Client: The target is an adenine-specific methylase from Xuquatrovirus: MKPFYASKTPKELRDCWGTPQWLIDRLSLEFDFAIDAAADEHNRKFPLYFKQGLGFNWADFCPEGKWVWNNPPFSFVDPWVDQWIQCSESDRGVVSIVNAQTGARWFHKALEACSEARFSIGRVAFIHPVTGKRVAGNNLGQVLFVFEPGKLGEKRIGTFKGTK

The starting binder is: MRESVIKQYKKLKKKGLSEEEIEEILVHNISTGLAVQEFVKKGIKNAFSSPNFKLPVDKPDEEVLKILEEAREEAKEIYKEIKKEI

Structure prediction before any mutation:
């Protein structure tokens, strides 16, 4: 059987950076995560994730009152923002992590719709999809967007430590 | 769930994926949803808190593995039934 996730070019692998476990562990103290909407298949085969998680209603799979985690591809964030909003309008929470690309229209769409945006102090060192080693993603800090059912649009501003 | 699976199927078909590739994706996504629902029902917490869940430990929790295996088998049957409607 051909592994469909490994059949593509290095460019596709460059966009599949993994979230470090310490950050997930810290966030899991606050948010009852049930599903990872776009897991990096190269880092992990943990079965509580979606394959091809874009373009369907996540609430059909995620129990009410639970949360979805999303670290979308860095170069293709815009359509995922719509998914975050849709999911939270269906009484499931979403927490996502993105680069602070304040010049992009999708960033402001997420900011206007979110319950809270947390700006990193420092930069999160993502996990390289090929080597498995932690590296800085780029020169930008990160933002955690929180989409909490019943609180969409509150746009609270906070910070989080981008380092362990 | 049925409407979402049909929607996913059509989108993946438009992308040019084979029937085998589509089935693998959709059975997996259905299985994920079924497993999460069962973990919630049984009160099994923190199953998500680690993307490295179970792999760095001595052995995976047998109850968790059984739930995952049963969800996958059920997902295959659900997909088969949904596919009849496509």
């Amino acid at each position: 059987m051909k592994p469909f996730y490994a059949s593509k070019t290095p460019k596709e692998l460059r966009d599949c950076w993994g979230t470090p476990q310490w950050l997930i562990d810290r966030l899991s103290l606050e948010f009852d995560f049930a599903i990872d909407a776009a897991a990096d298949e190269h880092n992990r085969k943990f079965p509580l994730y979606f394959k091809q998680g874009l373009g369907f209603n996540w609430a059909d799979f995620c129990p009410e009152g639970k949360w979805v985690w999303n670290n979308p591809p860095f170069s293709f964030v815009d359509p995922w923002v719509d998914q975050w909003i849709q999911c939270s309008e269906s009484d499931r929470g979403v927490v996502s992590i993105v680069n602070a690309q304040t010049g992009a229209r999708w960033f402001h769409k997420a900011l206007e719709a979110c319950s809270e945006a947390r700006f990193s102090i420092g930069r999160v060192a993502f996990i390289h999809p090929v080597t498995g080693k932690r590296v800085a993603g780029n020169n930008l800090g990160q933002v955690l967007f929180v989409f909490e059912p019943g609180k969409l649009g509150e746009k609270r501003i906070g910070t989080f430590k981008g380092t362990k | 769930m049925r409407e979402s699976v049909i929607k996913q199927y059509k989108k993946l078909k438009k992308k040019g994926l084979s029937e085998e590739e589509i089935e693998e994706i959709l059975v997996h996504n259905i299985s994920t949803g079924l497993a999460v629902q069962e973990f919630v029902k049984k009160g099994i917490k923190n199953a998500f808190s680690s993307p490295n869940f179970k792999l760095p430990v001595d052995k995976p929790d047998e109850e968790v593995l059984k739930i995952l295996e049963e969800a996958r088998e059920e997902a295959k049957e659900i997909y088969k039934e949904i596919k009849k409607e496509i």

Every structure and binding effect here is a computer prediction, not a measurement.

The first design makes the binder edits I25T and T32Y. I25 rests against target K51 and Q52, while T32 sits among target I35, L48 and Y49, hydrogen-bonding to the Y49 backbone. Which is predicted to bind more tightly, this design or the starting binder, our reference?

Consultant: The reference, by far. No reliable bound arrangement emerges. Tyrosine may be too large for the snug site at 32, and threonine offers less nonpolar surface at 25. Either could be responsible.

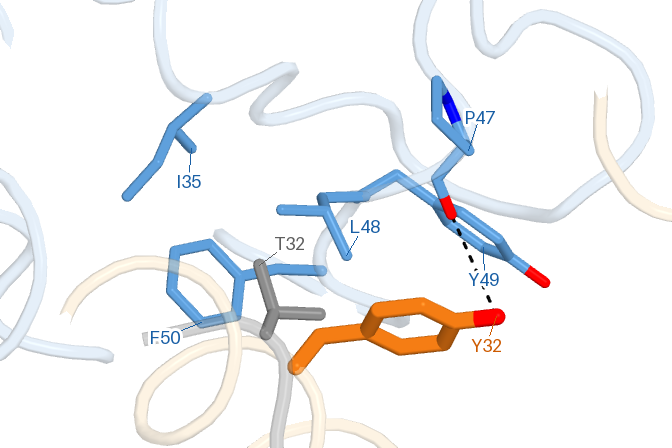
Binder edit T32Y near target I35, L48 and Y49, with the old side chain gray, the new one orange and target residues blue. In every panel, a dashed line is a polar contact in that particular model; the text goes by what most predictions agree on, which may be fewer bonds.

Client: Next are K15D, N29F and T32E. Binder K15 hydrogen-bonds to target Q52, N29 touches target F50 and bonds to the K51 backbone, and T32 occupies that same site. Is less affinity expected?

Consultant: Yes, much less, and the model cannot place the binder with confidence. Phenylalanine cannot make a side-chain hydrogen bond like asparagine's, and glutamate would bring charge into largely nonpolar surroundings.

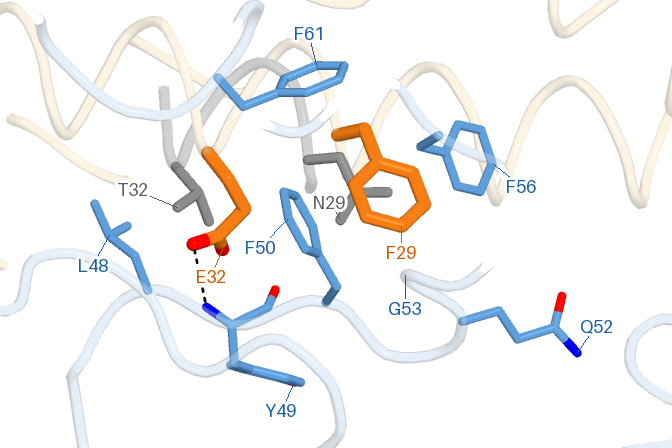
T32E and N29F near target L48, Y49, F50 and F56.

Client: Binder Q8 lies against target F56, and binder F39 against target L48. What do Q8E and F39W do to the predicted interaction?

Consultant: They loosen it greatly. Both positions keep their partners and W39 also reaches target P47, but the binder shifts, and its S4 and L12 lose their contacts. A charge beside the target's aromatic ring, or the bulkier tryptophan, may disturb the fit.

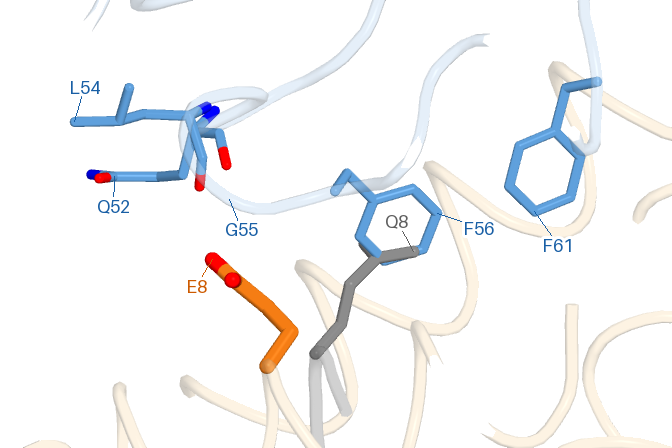
Q8E near target Q52, G55 and F56.

Client: Binder E24 forms a salt bridge with target K51, whose backbone bonds to binder N29. Do E24H and N29R strengthen or weaken the modelled complex?

Consultant: They weaken it sharply, leaving its geometry uncertain. Histidine gives up the negative charge, and arginine is probably too long to reproduce the asparagine's backbone bond.

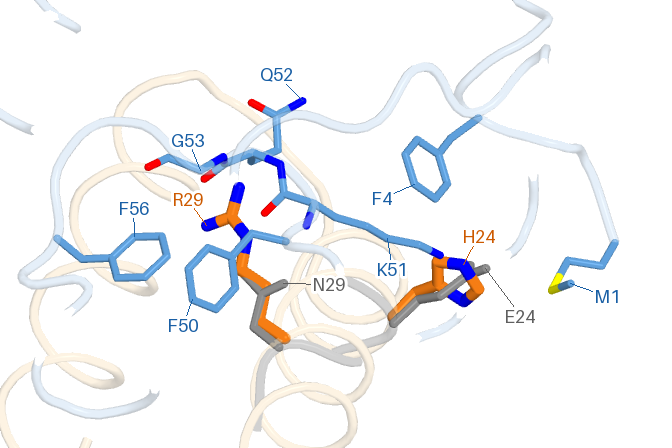
N29R and E24H, overlaid on the earlier design's pose, near target F50, K51 and Q52.

Client: Consider N29Q, I30V and F48W. Binder N29 meets target F50 and K51, I30 grazes target F61, and F48 nestles against target F33, A34, D36 and W69. Is this worth synthesizing for tighter binding?

Consultant: No, it is predicted to bind far worse, with no dependable docking. The edits are conservative, but glutamine's extra carbon could misplace the amide, and tryptophan could crowd the site at 48.

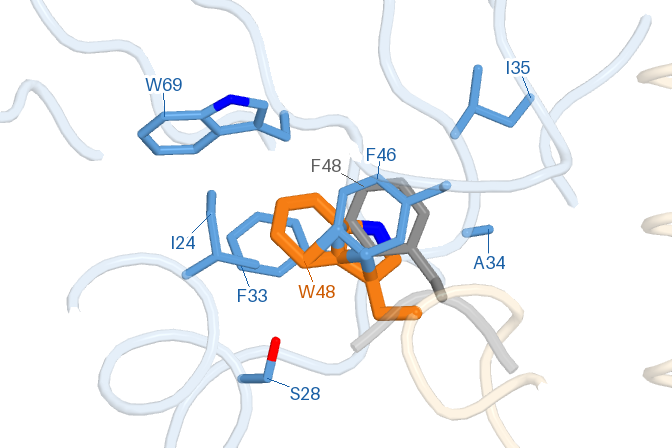
F48W near target F33, A34 and W69.

Client: Now S4A, N29I and V40W. Binder S4 touches target D60 and F61, N29 holds the target K51 backbone, and V40 meets target P63 and K66. Which does the model favor, this or the reference?

Consultant: The reference, by a wide margin; this design finds no convincing placement. Every replacement of N29 so far accompanies such a result, suggesting that its short amide matters, though other edits always come along.

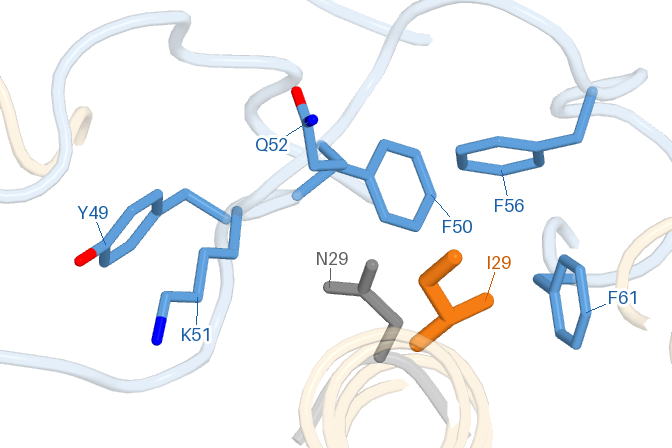
N29I near target F50, K51 and F56.

Client: In the binder's loop, S50 only brushes target Q21, and D58 has no lasting contact. With S50P and D58K, does predicted affinity fall?

Consultant: No, it rises, and this design becomes the reference. P50 settles against target I24 and F46, and binder T32 adds target F50. Proline plausibly supplies a nonpolar surface while stiffening the loop. K58 stays out of contact, although its charge could contribute.

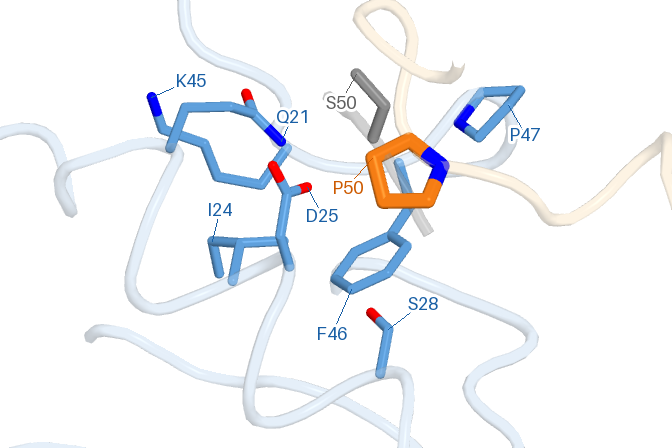
S50P near target Q21, I24 and F46.

Client: Binder Q8 touches target F56, while binder F53 now has no consistent partner. What are Q8F and F53R expected to do?

Consultant: Tighten the interaction, so both carry forward. F8 spreads across target Q52, G55 and F56. Binder N29 and I30 gain contacts, while S4 loses its own. A flat ring seems suited to this stretch, since glycine leaves the backbone exposed. R53 has no stable partner here, but its share cannot be separated out.

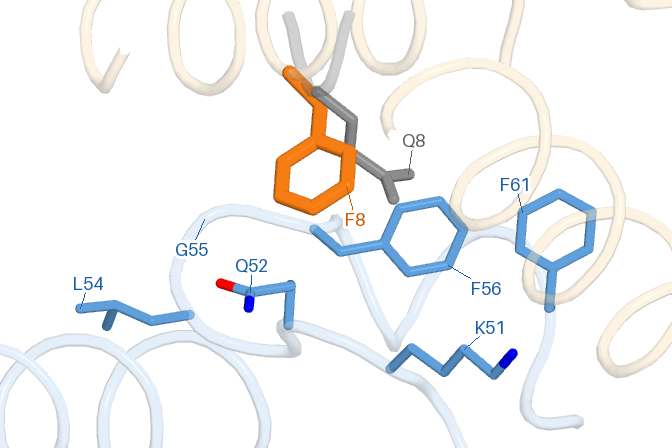
Q8F near target Q52, G55 and F56.

Client: Next come Q37N, N46K and P51K. Binder Q37 bonds to the target D60 backbone and touches F61, N46 has no regular contact, and P51 skims target Q21 and K45. Is the computed complex stronger or weaker?

Consultant: Stronger, making this the new reference. N37 only grazes target P63, binder K51 brushes target D25, and K46 stays free, so their contacts hardly explain it. Binder S4 returns to target D60 and F61 and bonds to N57. The added positive charge might suit nearby acidic residues.

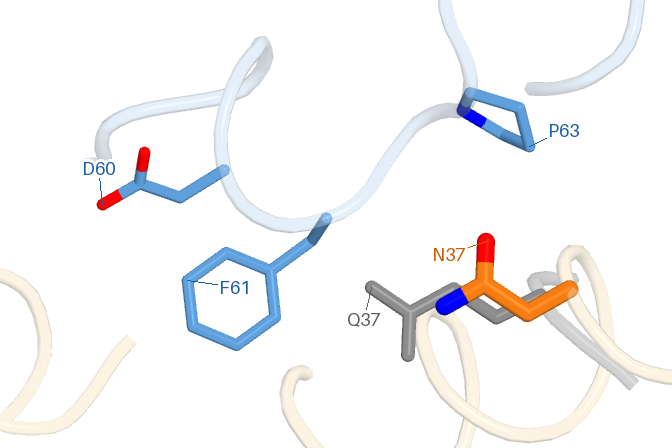
Q37N near target D60, F61 and P63.

Client: Binder M1 leans on target F61, and T32 is surrounded by target I35, L48, Y49 and F50. Is a design with M1W and T32W worth making?

Consultant: No, its predicted binding is far poorer, with no trustworthy pose. Like tyrosine and glutamate, tryptophan is larger than threonine and may not fit at 32. M1W could also contribute.

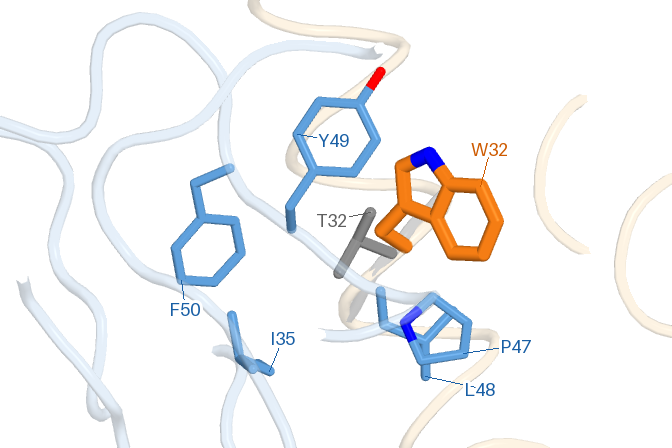
T32W near target I35, L48, Y49 and F50.

Client: Binder F8 covers target Q52, G55 and F56. In the current reference, binder R53 bonds to target Q21 and R44 and lies along K45 and F46. With F8R and R53D, which design is predicted to bind better?

Consultant: The reference, by a lot. R8 keeps target F56 and bonds to the L54 backbone, but covers less of the patch. D53 has no lasting contact, and binder S4 disengages. Aspartate probably lacks the reach and hydrogen-bond donors of arginine.

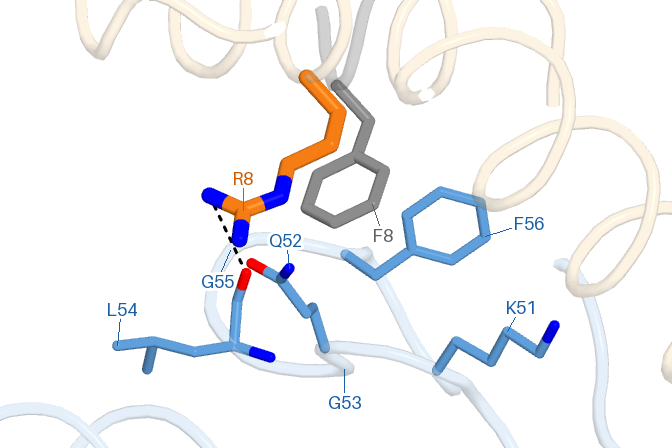
F8R near target L54, G55 and F56.

Client: Binder V36 fits against target I35, L48 and P63, and L68 just reaches target L48. Do V36I and L68F lower the expected affinity?

Consultant: No, it stays about the same, and the reference stands. I36 keeps the same partners and F68 rests on target L48, while binder T32 and V40 lose some packing. The gains and losses may cancel.

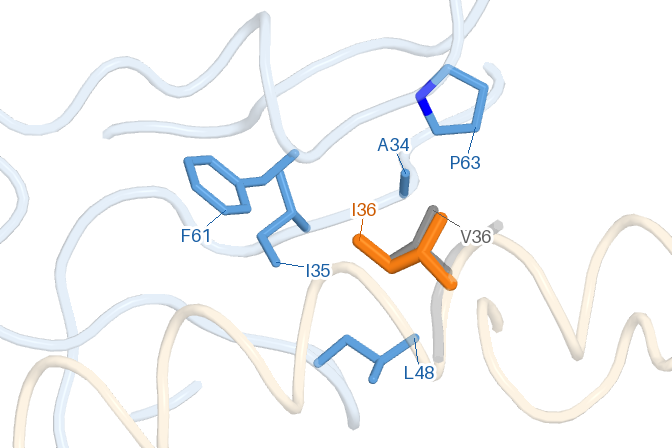
V36I near target I35, L48 and P63.

Client: Binder L12 lightly touches target Q52. H28 lies against target Y49 and K51 and bonds to the Y49 backbone. What do L12R and H28V do in the model?

Consultant: They loosen the interaction considerably. R12 gains a bond to the target L54 backbone, but V28 keeps only the packing, and binder S4 and K11 lose contacts. Histidine's missing hydrogen bond is a plausible cause.

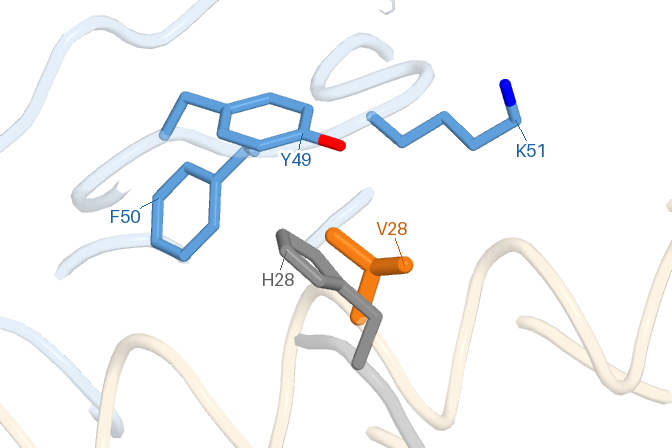
H28V near target Y49, F50 and K51.

Client: Take M1W, E21L and F48L. Binder M1 touches target F61, E21 has no steady partner, and F48 now meets target A34, L48 and K66. Do they strengthen or weaken the predicted complex?

Consultant: They weaken it severely, and no clear binding mode remains. Leucine may not replace the broad ring at 48, but M1W, which also appears in an earlier weakened design, is another suspect.

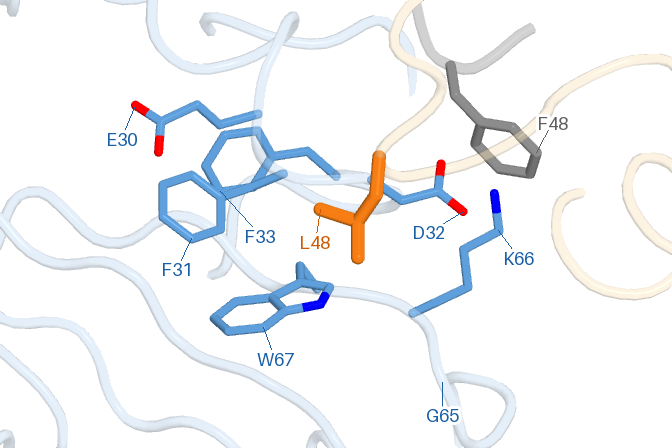
F48L, overlaid on the earlier design's pose, near target F33, G65 and K66.

Client: What about E24P and F48M, replacing the binder's salt bridge to target K51 and its ring beside target A34, L48 and K66? Are they worth synthesizing?

Consultant: No, binding is expected to be much worse, and the placement is unreliable. Proline removes the charge and may distort the second helix. Flexible methionine may fill the site at 48 less well than phenylalanine.

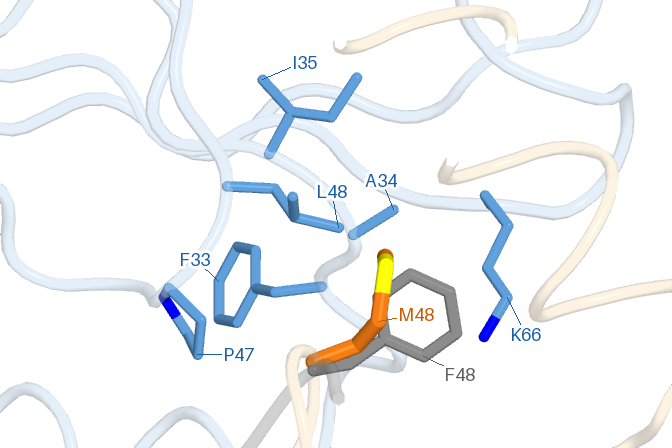
F48M, overlaid on the earlier design's pose, near target A34, L48 and K66.

Client: Binder L26 grazes target F56, and binder L55 rests on target P47. Which comes out tighter in the predictions, the design with L26K and L55F or the reference?

Consultant: The reference, by a long way. Neither new residue holds a contact, the binder moves, and its S4 lets go. L26 may mainly support the binder's own fold, which lysine could disrupt, or F55 may reshape the loop.

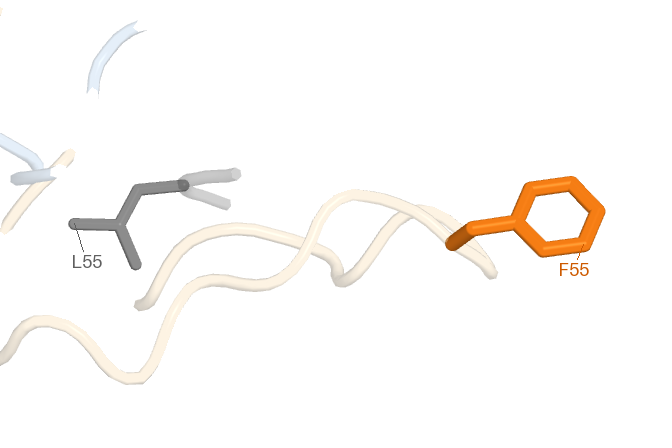
L55F, with the old binder overlaid on the new pose and no target residue close enough to draw.

Client: Now F8Y, I25M and I30T. Binder F8 spans target Q52, G55 and F56, I25 meets target K51 and Q52, and I30 skims target F61. Does this retain less computed affinity?

Consultant: Yes, far less. Y8 adds hydrogen bonds to target Q52, but binder K15 loses its bond there, M25 loses target K51, and binder S4 loses target N57 and D60. T30 makes only glancing contact. The new hydroxyl may compete with K15, or the isoleucines may be needed to seat the helix.

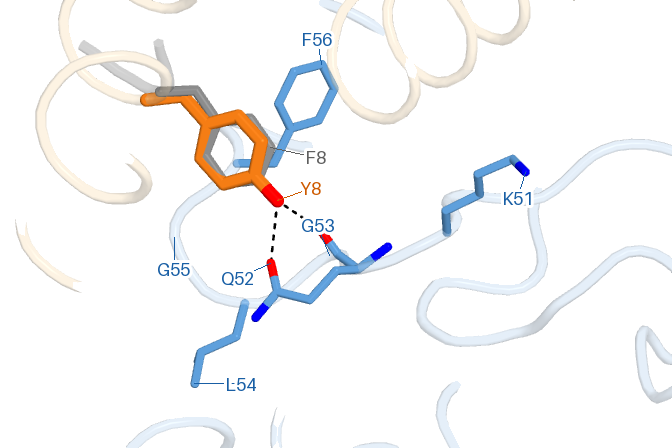
F8Y near target Q52, G55 and F56.

Client: Binder K11 lies against target G55, and L26 brushes target F56. What is the predicted effect of K11Q and L26V?

Consultant: Nothing notable, so the reference stays. Q11 bonds to the target L54 backbone and V26 makes no steady contact. Binder V5 and L12 gain packing, perhaps offsetting what S4 loses. Valine's tolerance fits the idea that 26 mainly needs to be nonpolar.

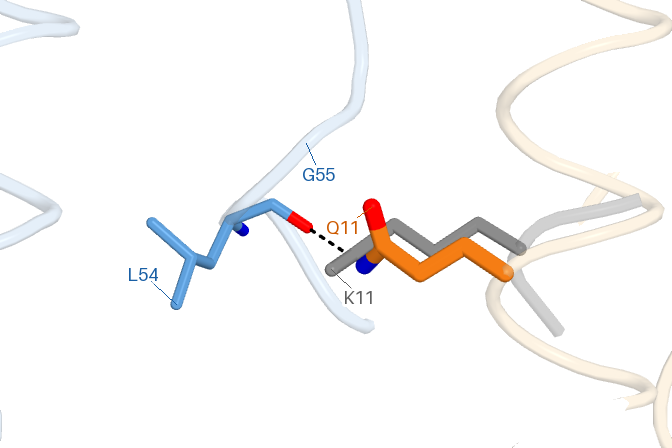
K11Q near target L54 and G55.

Client: Which design is best overall?

Consultant: The one carrying Q8F, Q37N, N46K, S50P, P51K, F53R and D58K. It has a confidently modelled interface and is predicted to bind far better than the start: MRESVIKFYKKLKKKGLSEEEIEEILVHNISTGLAVNEFVKKGIKKAFSPKNRKLPVKKPDEEVLKILEEAREEAKEIYKEIKKEI

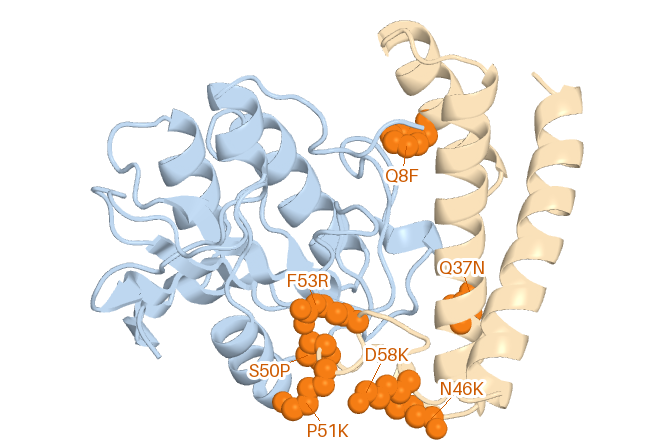
The final complex, with the target pale blue, the binder pale orange and side chains that differ from the start as orange spheres.

Client: So what does this target want from a binder?

Consultant: The predictions favor a second helix fitted closely along target L48 to Q52. On the binder, that means an acidic E24 for target K51, nonpolar I25, and H28, N29 and a small T32 bonding to the target backbone. V36, F39 and V40 extend the nonpolar face.

On either side, they favor phenylalanine at binder position 8 over target G55 and F56, and a loop offering F48, P50 against target I24 and F46, and a long, basic R53. Binder positions 11, 26, 36 and 68 appear to tolerate the changes that leave predicted binding level.

They disfavor bulk or charge at 32, replacing N29 or F48, charge at 8, and giving up the polar contacts of E24 or H28. New hydrogen bonds elsewhere do not reliably compensate. Because every design combines edits, each preference for a single position remains an inference.